Q: The target is the RNA polymerase sigma-70 region 4 domain-containing protein from Solibaculum mannosilyticum.

Target sequence: MTAKEYLSRYLVAKREIDILLDQRQQLWEMMTKVTPTLQADRVQGGKPGKTEEIRAMYSDLENEIFERYKKMADLMLEVKHAIYGVQNDAQRRVLEYRYINGMTFEKIAVKTDYSWRQVCRIHGKALQKIKMS

Starting minibinder: QVAFASAVLPAIFVAFQIAQDSDPDDVEEIQRLLRRALDRVEQIGNGSEKAEAAKSLLRSLIREYREEEEADEDEDEDQ

The two are predicted to dock like this:
């Protein structure tokens, strides 16, 4: 595993959670968007109505999101610890902006008042200092 | 159930938004915001496994994040 792959694990996990959050929003819209399909769904006896099924899916998804947040918290702390082992201040800040804050190199350049080329060079040197545990 | 959706998940969401959006040099503001998120979960009280797990998660973020920011004050120069 490369240092870049190692440090990327937090934001990859965050991106995966963002997908689940989008799915939760879709279920919320289904639960609250009253299509006037009348109460026929609720009268189809024997099993929960469609609204009750959607509520159950929503609750299950919230539980999964919570478990994913716990795993993502572990990853964030792991990645932050690796970054904070880098002694050089500029290298450490570039890594944090990139792998914790999720900034593009262009945004990092603006934030630090470095040129884009300087950010790339600092980033490459910073990766060489990462100790993966 | 309502406390989970209305307090626990939003508090965790806010904690990670703080971690992503905050200036890493603003340690006191980060700690203040994370403590507020923890306080919201603490208002739920004991007895929920999810609320206790969320409190533990938030305390871990506050402690580990804070210790890392304090270490920044001991900067080595590249000389």
């Amino acid at each position: 595993m490369t240092a870049k792959e190692y440090l990327s694990r937090y934001l990859v996990a965050k991106r995966e959670i963002d997908i689940l959050l989008d799915q939760r929003q879709q279920l919320w819209e289904m639960m609250t968007k009253v299509t006037p399909t009348l109460q026929a769904d609720r009268v189809q006896g024997g099993k929960p109505g469609k609204t009750e099924e959607i509520r159950a899916m929503y609750s299950d998804l919230e539980n999964e999101i919570f478990e994913r947040y716990k795993k993502m918290a572990d990853l964030m702390l792991e990645v932050k610890h690796a970054i904070y082992g880098v002694q050089n201040d500029a290298q450490r800040r570039v890594l944090e902006y990139r792998y914790i804050n999720g900034m593009t190199f262009e945004k990092i350049a603006v934030k630090t008042d470095y040129s884009w080329r300087q950010v790339c060079r600092i980033h490459g040197k910073a990766l060489q200092k990462i100790k993966m545990s | 159930q309502v406390a989970f959706a209305s307090a626990v998940l939003p508090a965790i969401f806010v904690a990670f938004q703080i971690a992503q959006d905050s200036d890493p040099d603003d340690v006191e503001e980060i700690q203040r915001l994370l403590r507020r998120a923890l306080d919201r979960v603490e208002q739920i009280g004991n007895g929920s496994e999810k609320a206790e797990a969320a409190k533990s998660l938030l305390r871990s973020l506050i402690r580990e994040y804070r210790e890392e920011e304090e270490a920044d004050e001991d900067e080595d120069e590249d000389q």

A: All structures and binding effects discussed here are computed rather than measured.

Q: What does K50→D do in the binder's third helix?

A: The mutant ranks lower. The charge flips from positive to negative, but neither version is placed reliably on the target, so contacts cannot explain the drop. The starting sequence remains the working design.

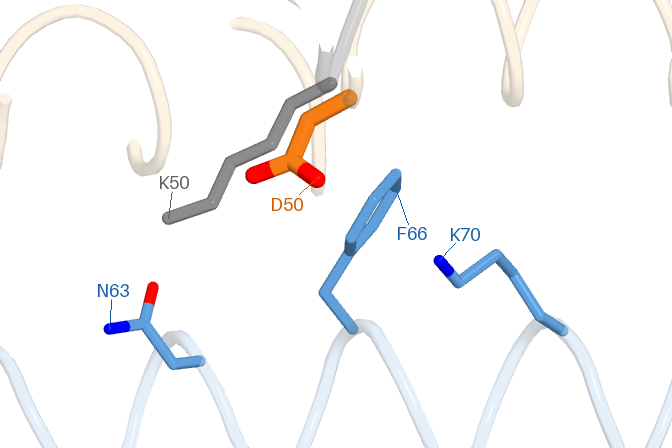
K50→D with target N63, F66 and K70; close-ups show the old side chain in gray, the new one in orange and target residues in blue. Throughout, dashed lines are the polar contacts of just the one model drawn; the description keeps to bonds found in a majority of the models.

Q: What about Y65→R, in the same helix?

A: The predicted effect is negative. An aromatic ring gives way to a flexible, charged side chain, and the binder's position stays uncertain.

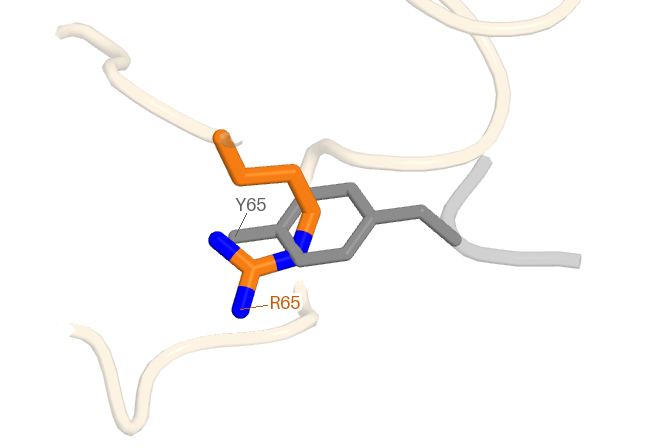
Y65→R, with the old binder overlaid on the new pose and no target residue near enough to draw.

Q: And E68→F, in a binder loop?

A: It underperforms in silico. Phenylalanine offers a hydrophobic face where there was an acid, but no dependable interface emerges.

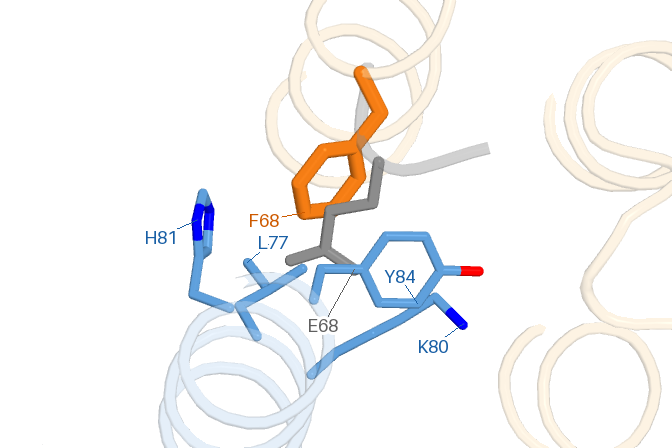
E68→F with target L77, K80, H81 and Y84.

Q: How does S22→Y fare, in the loop after the binder's first helix?

A: Predicted affinity falls. Tyrosine keeps a hydroxyl while adding much bulk, though the docking is too doubtful to say whether size is the cause.

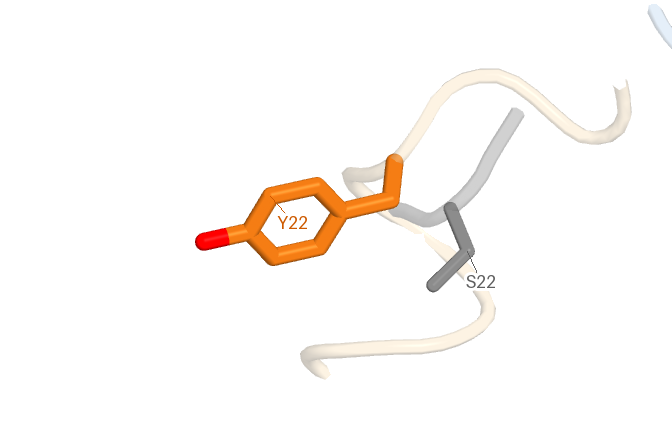
S22→Y, with no target residue close enough to show.

Q: What comes of A19→R, in that first helix?

A: The calculation disfavors it. A methyl group becomes a long, positive side chain, with no trustworthy contacts before or after.

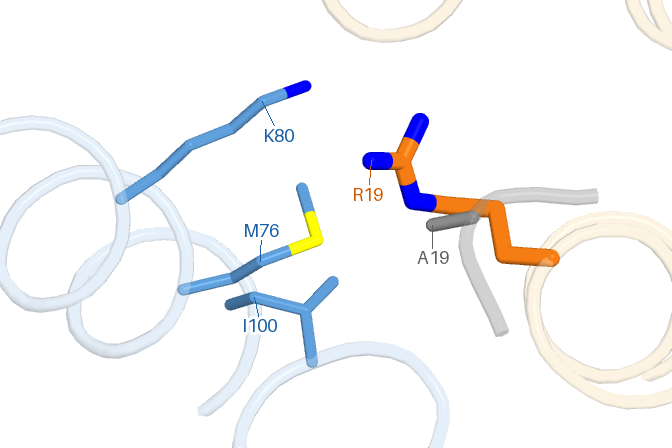
A19→R with target M76, K80 and I100.

Q: And F16→L, a turn earlier?

A: This mutant ranks lower. Leucine is still hydrophobic but smaller and lacks the ring; what that changes at the target is unresolved.

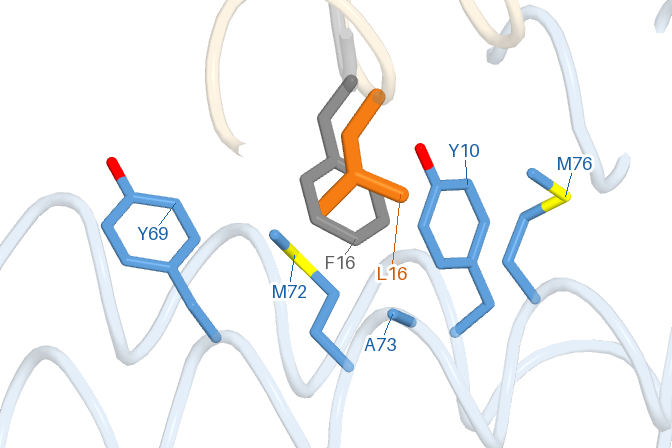
F16→L with target Y10, Y69, M72, A73 and M76.

Q: What does E69→W do in the binder's fourth helix?

A: Its predicted effect is negative. Replacing an acid with the largest aromatic side chain leaves the binding mode unsettled.

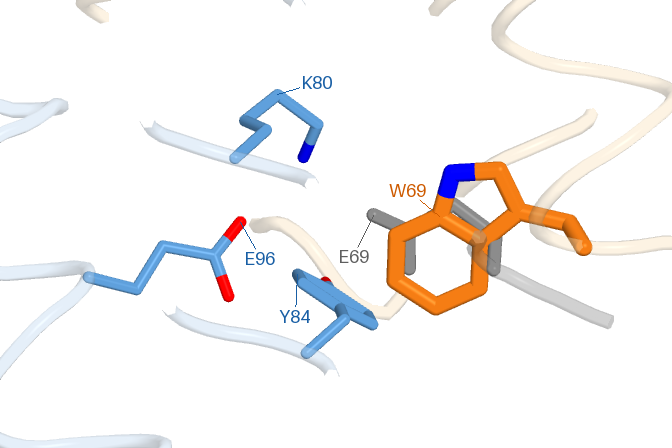
E69→W with target K80, Y84 and E96.

Q: How about A5→H, near the binder's N-terminus?

A: It is disfavored by the calculation. Histidine adds a polar ring to the first helix, but there is no credible placement from which to read a cause.

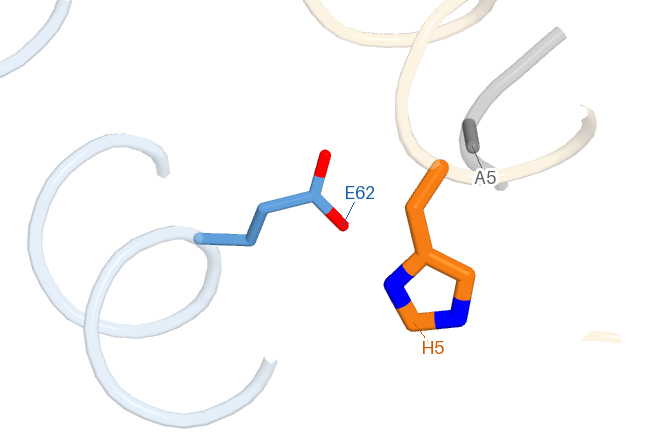
A5→H with target E62.

Q: What happens with binder E69→L?

A: Predicted affinity falls, as with tryptophan. Both remove a negative charge, which might matter, although no reliable contacts support that inference.

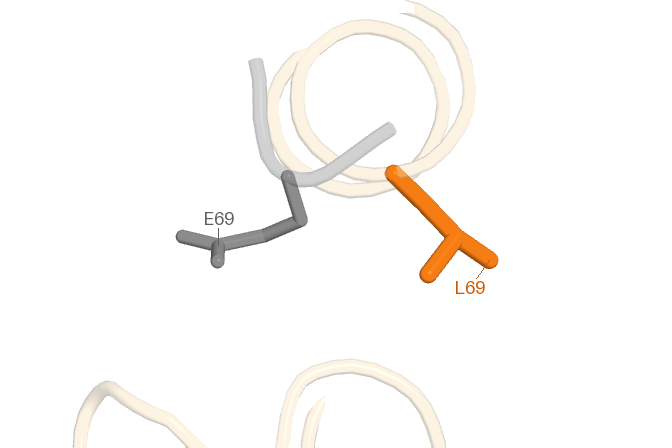
E69→L, with the old binder superimposed on the new pose and no target residue within drawing range.

Q: And E75→A, in the binder's acidic tail?

A: The ranking is essentially unchanged, so the substitution is not kept. One charge among so many may count for little, and the pose remains uncertain.

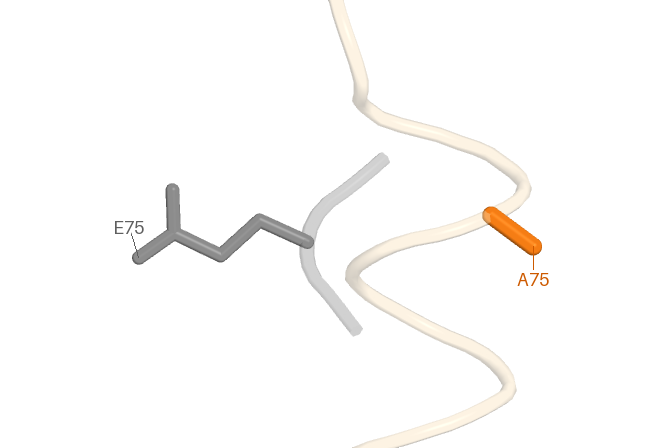
E75→A, with the old binder aligned to the new pose and no target residue nearby to show.

Q: What does binder E68→K give?

A: It underperforms in silico. Lysine and phenylalanine both do worse than glutamate here, perhaps through loss of the acid, but no target partner can be assigned.

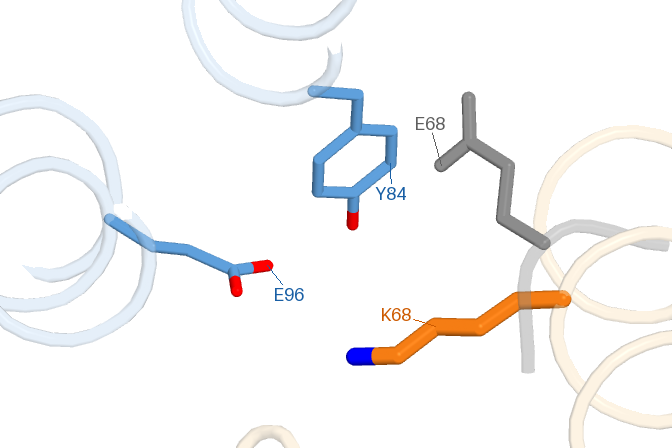
E68→K with target Y84 and E96, the old binder overlaid on the new pose.

Q: How does D23→R fare, in the loop following the binder's first helix?

A: The mutant ranks lower. A short acid becomes a long base, and again the complex is too uncertain to explain the result.

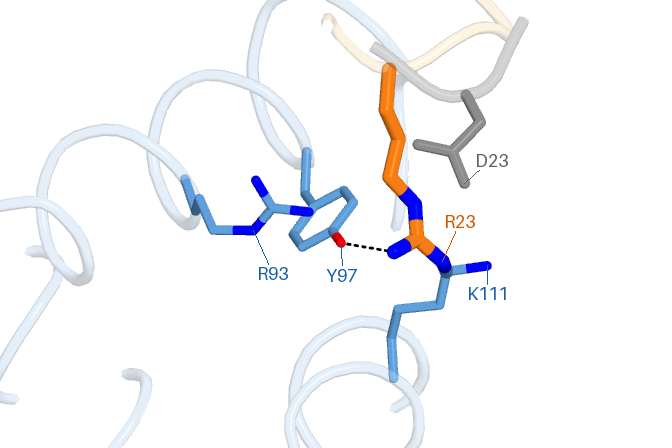
D23→R with target R93, Y97 and K111.

Q: What about L61→R, in the binder's third helix?

A: The predicted effect is negative. A charge in place of leucine can disturb packing between helices, though that is conjecture and no firm interface appears.

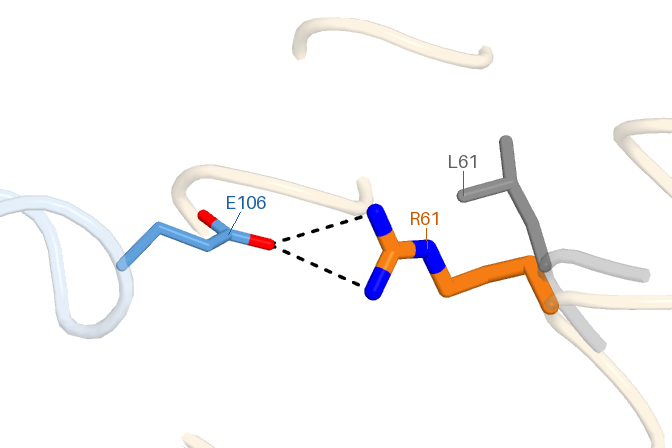
L61→R with target E106, the old binder superimposed on the new pose.

Q: And binder F16→D?

A: The calculation disfavors it. Both aspartate and leucine trail phenylalanine, suggesting that its ring or size is useful, although the contacts remain undefined. The working design is still the starting sequence.

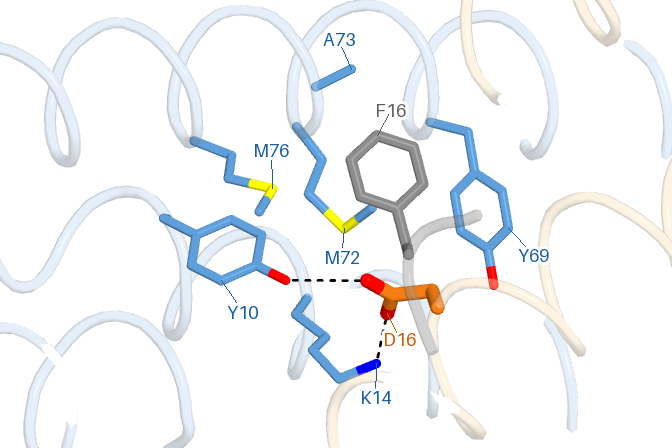
F16→D with target Y10, K14, Y69, M72, A73 and M76.

Q: What does Q20→H do in the binder's first helix?

A: Predicted affinity rises sharply, and this mutant becomes the working design. With glutamine, the binder has no dependable placement; with histidine, it settles onto the target. H20 rests against target K14 and N101. Its backbone hydrogen-bonds to N101, and its side chain hydrogen-bonds to that residue's backbone.

Glutamine can also form hydrogen bonds, so the advantage may lie in shape. Histidine holds its donor and acceptor in a rigid, flat ring that can pack and bond at once, plausibly anchoring this end of the helix.

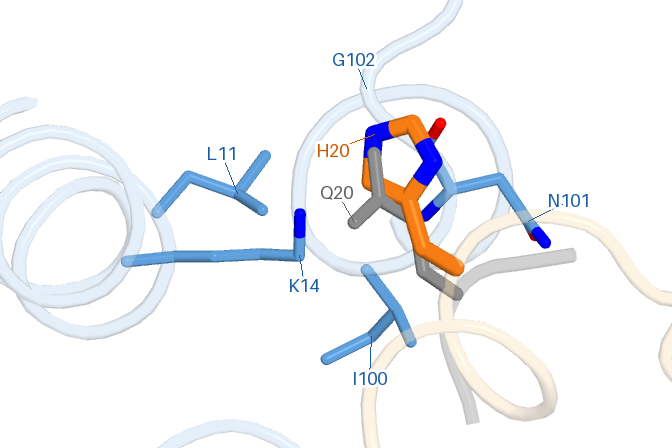
Q20→H with target L11, K14, I100, N101 and G102.

Q: With H20 in place, what does binder A5→L do?

A: The predicted effect is neutral, so alanine stays. A5 only grazes target E62, whereas leucine lies against E62, N63 and F66. The extra contact brings no clear benefit, perhaps because much of that surface is polar and a poor match for leucine.

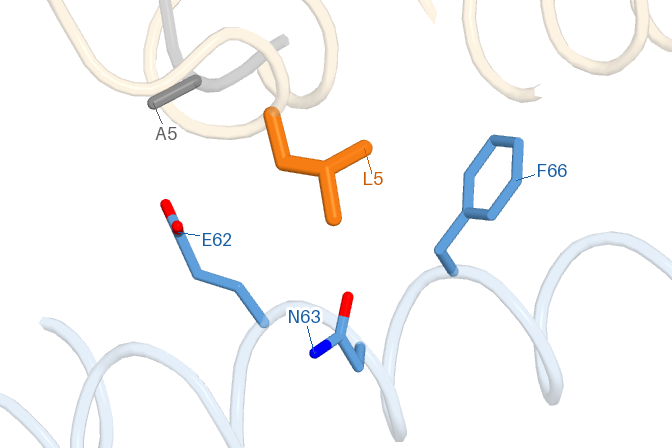
A5→L with target E62, N63 and F66.

Q: And A5→K at the same position?

A: It ranks lower than the working design. Lysine extends alanine's light touch on target E62 into contact with Y58 and E62, but forms no salt bridge. Confining a flexible, charged side chain may cost more than it returns. None of the larger residues tried here improves on alanine.

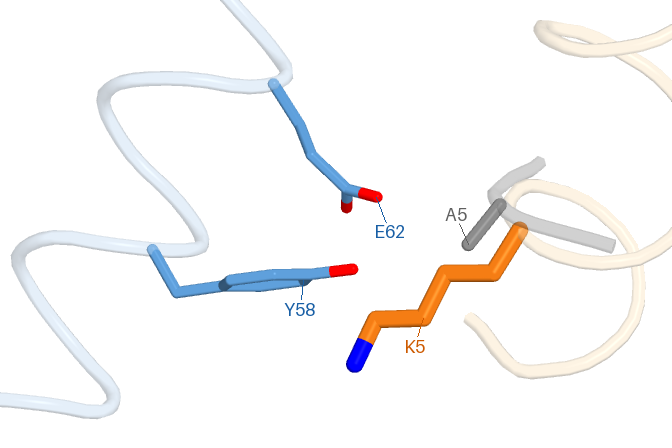
A5→K with target Y58 and E62.

Q: What about F13→I, in the middle of the binder's first helix?

A: It outperforms the working design in silico and is carried forward. Phenylalanine contacts target L21; isoleucine keeps that contact and also meets Y69. Elsewhere, binder L9 loses touch with target F66, binder L57 leaves target Y69, and binder Q17 loses its hydrogen bond to target K14. The compact, branched side chain may let the helix seat better, with improved fit outweighing those losses.

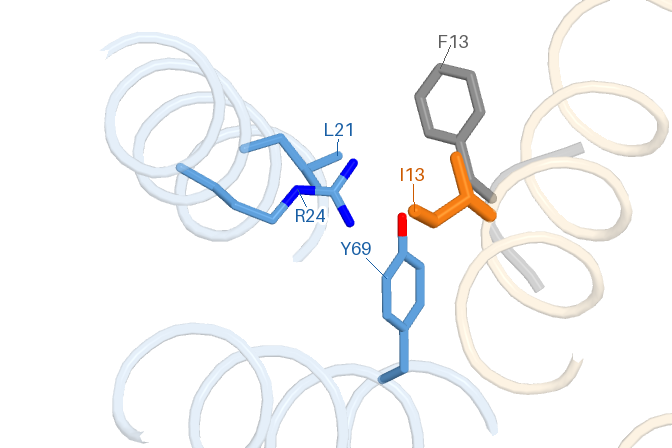
F13→I with target L21, R24 and Y69.

Q: Which design ranks highest overall?

A: The one carrying Q20→H and F13→I. It ranks far above the start, and its interface is predicted with confidence.

Final sequence: QVAFASAVLPAIIVAFQIAHDSDPDDVEEIQRLLRRALDRVEQIGNGSEKAEAAKSLLRSLIREYREEEEADEDEDEDQ

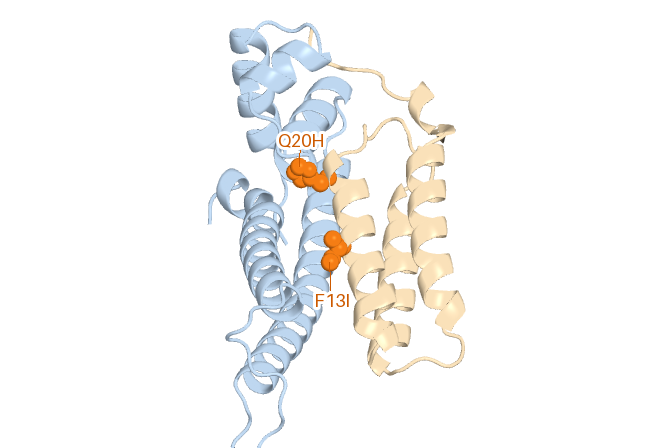
The whole final complex, with the target in pale blue, the binder in pale orange and side chains that differ from the start as orange spheres.

Q: What does this target want from a binder?

A: The predictions favor a hydrophobic helix face laid along the target's helices. Binder F4 meets target E62 and F66, L9 meets E62, I65 and Y69, and I12 meets F66 and Y69. At binder position 13, isoleucine is preferred to phenylalanine and fits against target L21 and Y69. Binder F16 spreads its ring among target Y10, Y69, M72, A73 and M76, while the small A19 rests on M76.

Beyond that face, the modelled interface turns polar. Histidine at binder position 20, which brings the largest predicted gain, combines packing on target K14 with hydrogen bonds to N101. The backbone of binder S22 also bonds to N101, and binder P24 sits against target E96 and Y97. Acids suit this loop: binder D23 and D25 form salt bridges with target K111 and R93, respectively.

The binder's third helix adds support. K50 hydrogen-bonds to target N63 and leans on F66, the hydrophobic L57 contacts target K70 and A73, and E64 lies against target L77 and H81, hydrogen-bonding to the latter.

The calculations argue against shrinking binder F16, putting large side chains at A19 or S22, and reversing the charge of D23 or K50. These warnings fit the final contacts but are tentative, since those mutants lack H20 and have no reliable pose. At binder position 5, the predictions favor leaving alanine, because a larger side chain touches more of the target without ranking higher.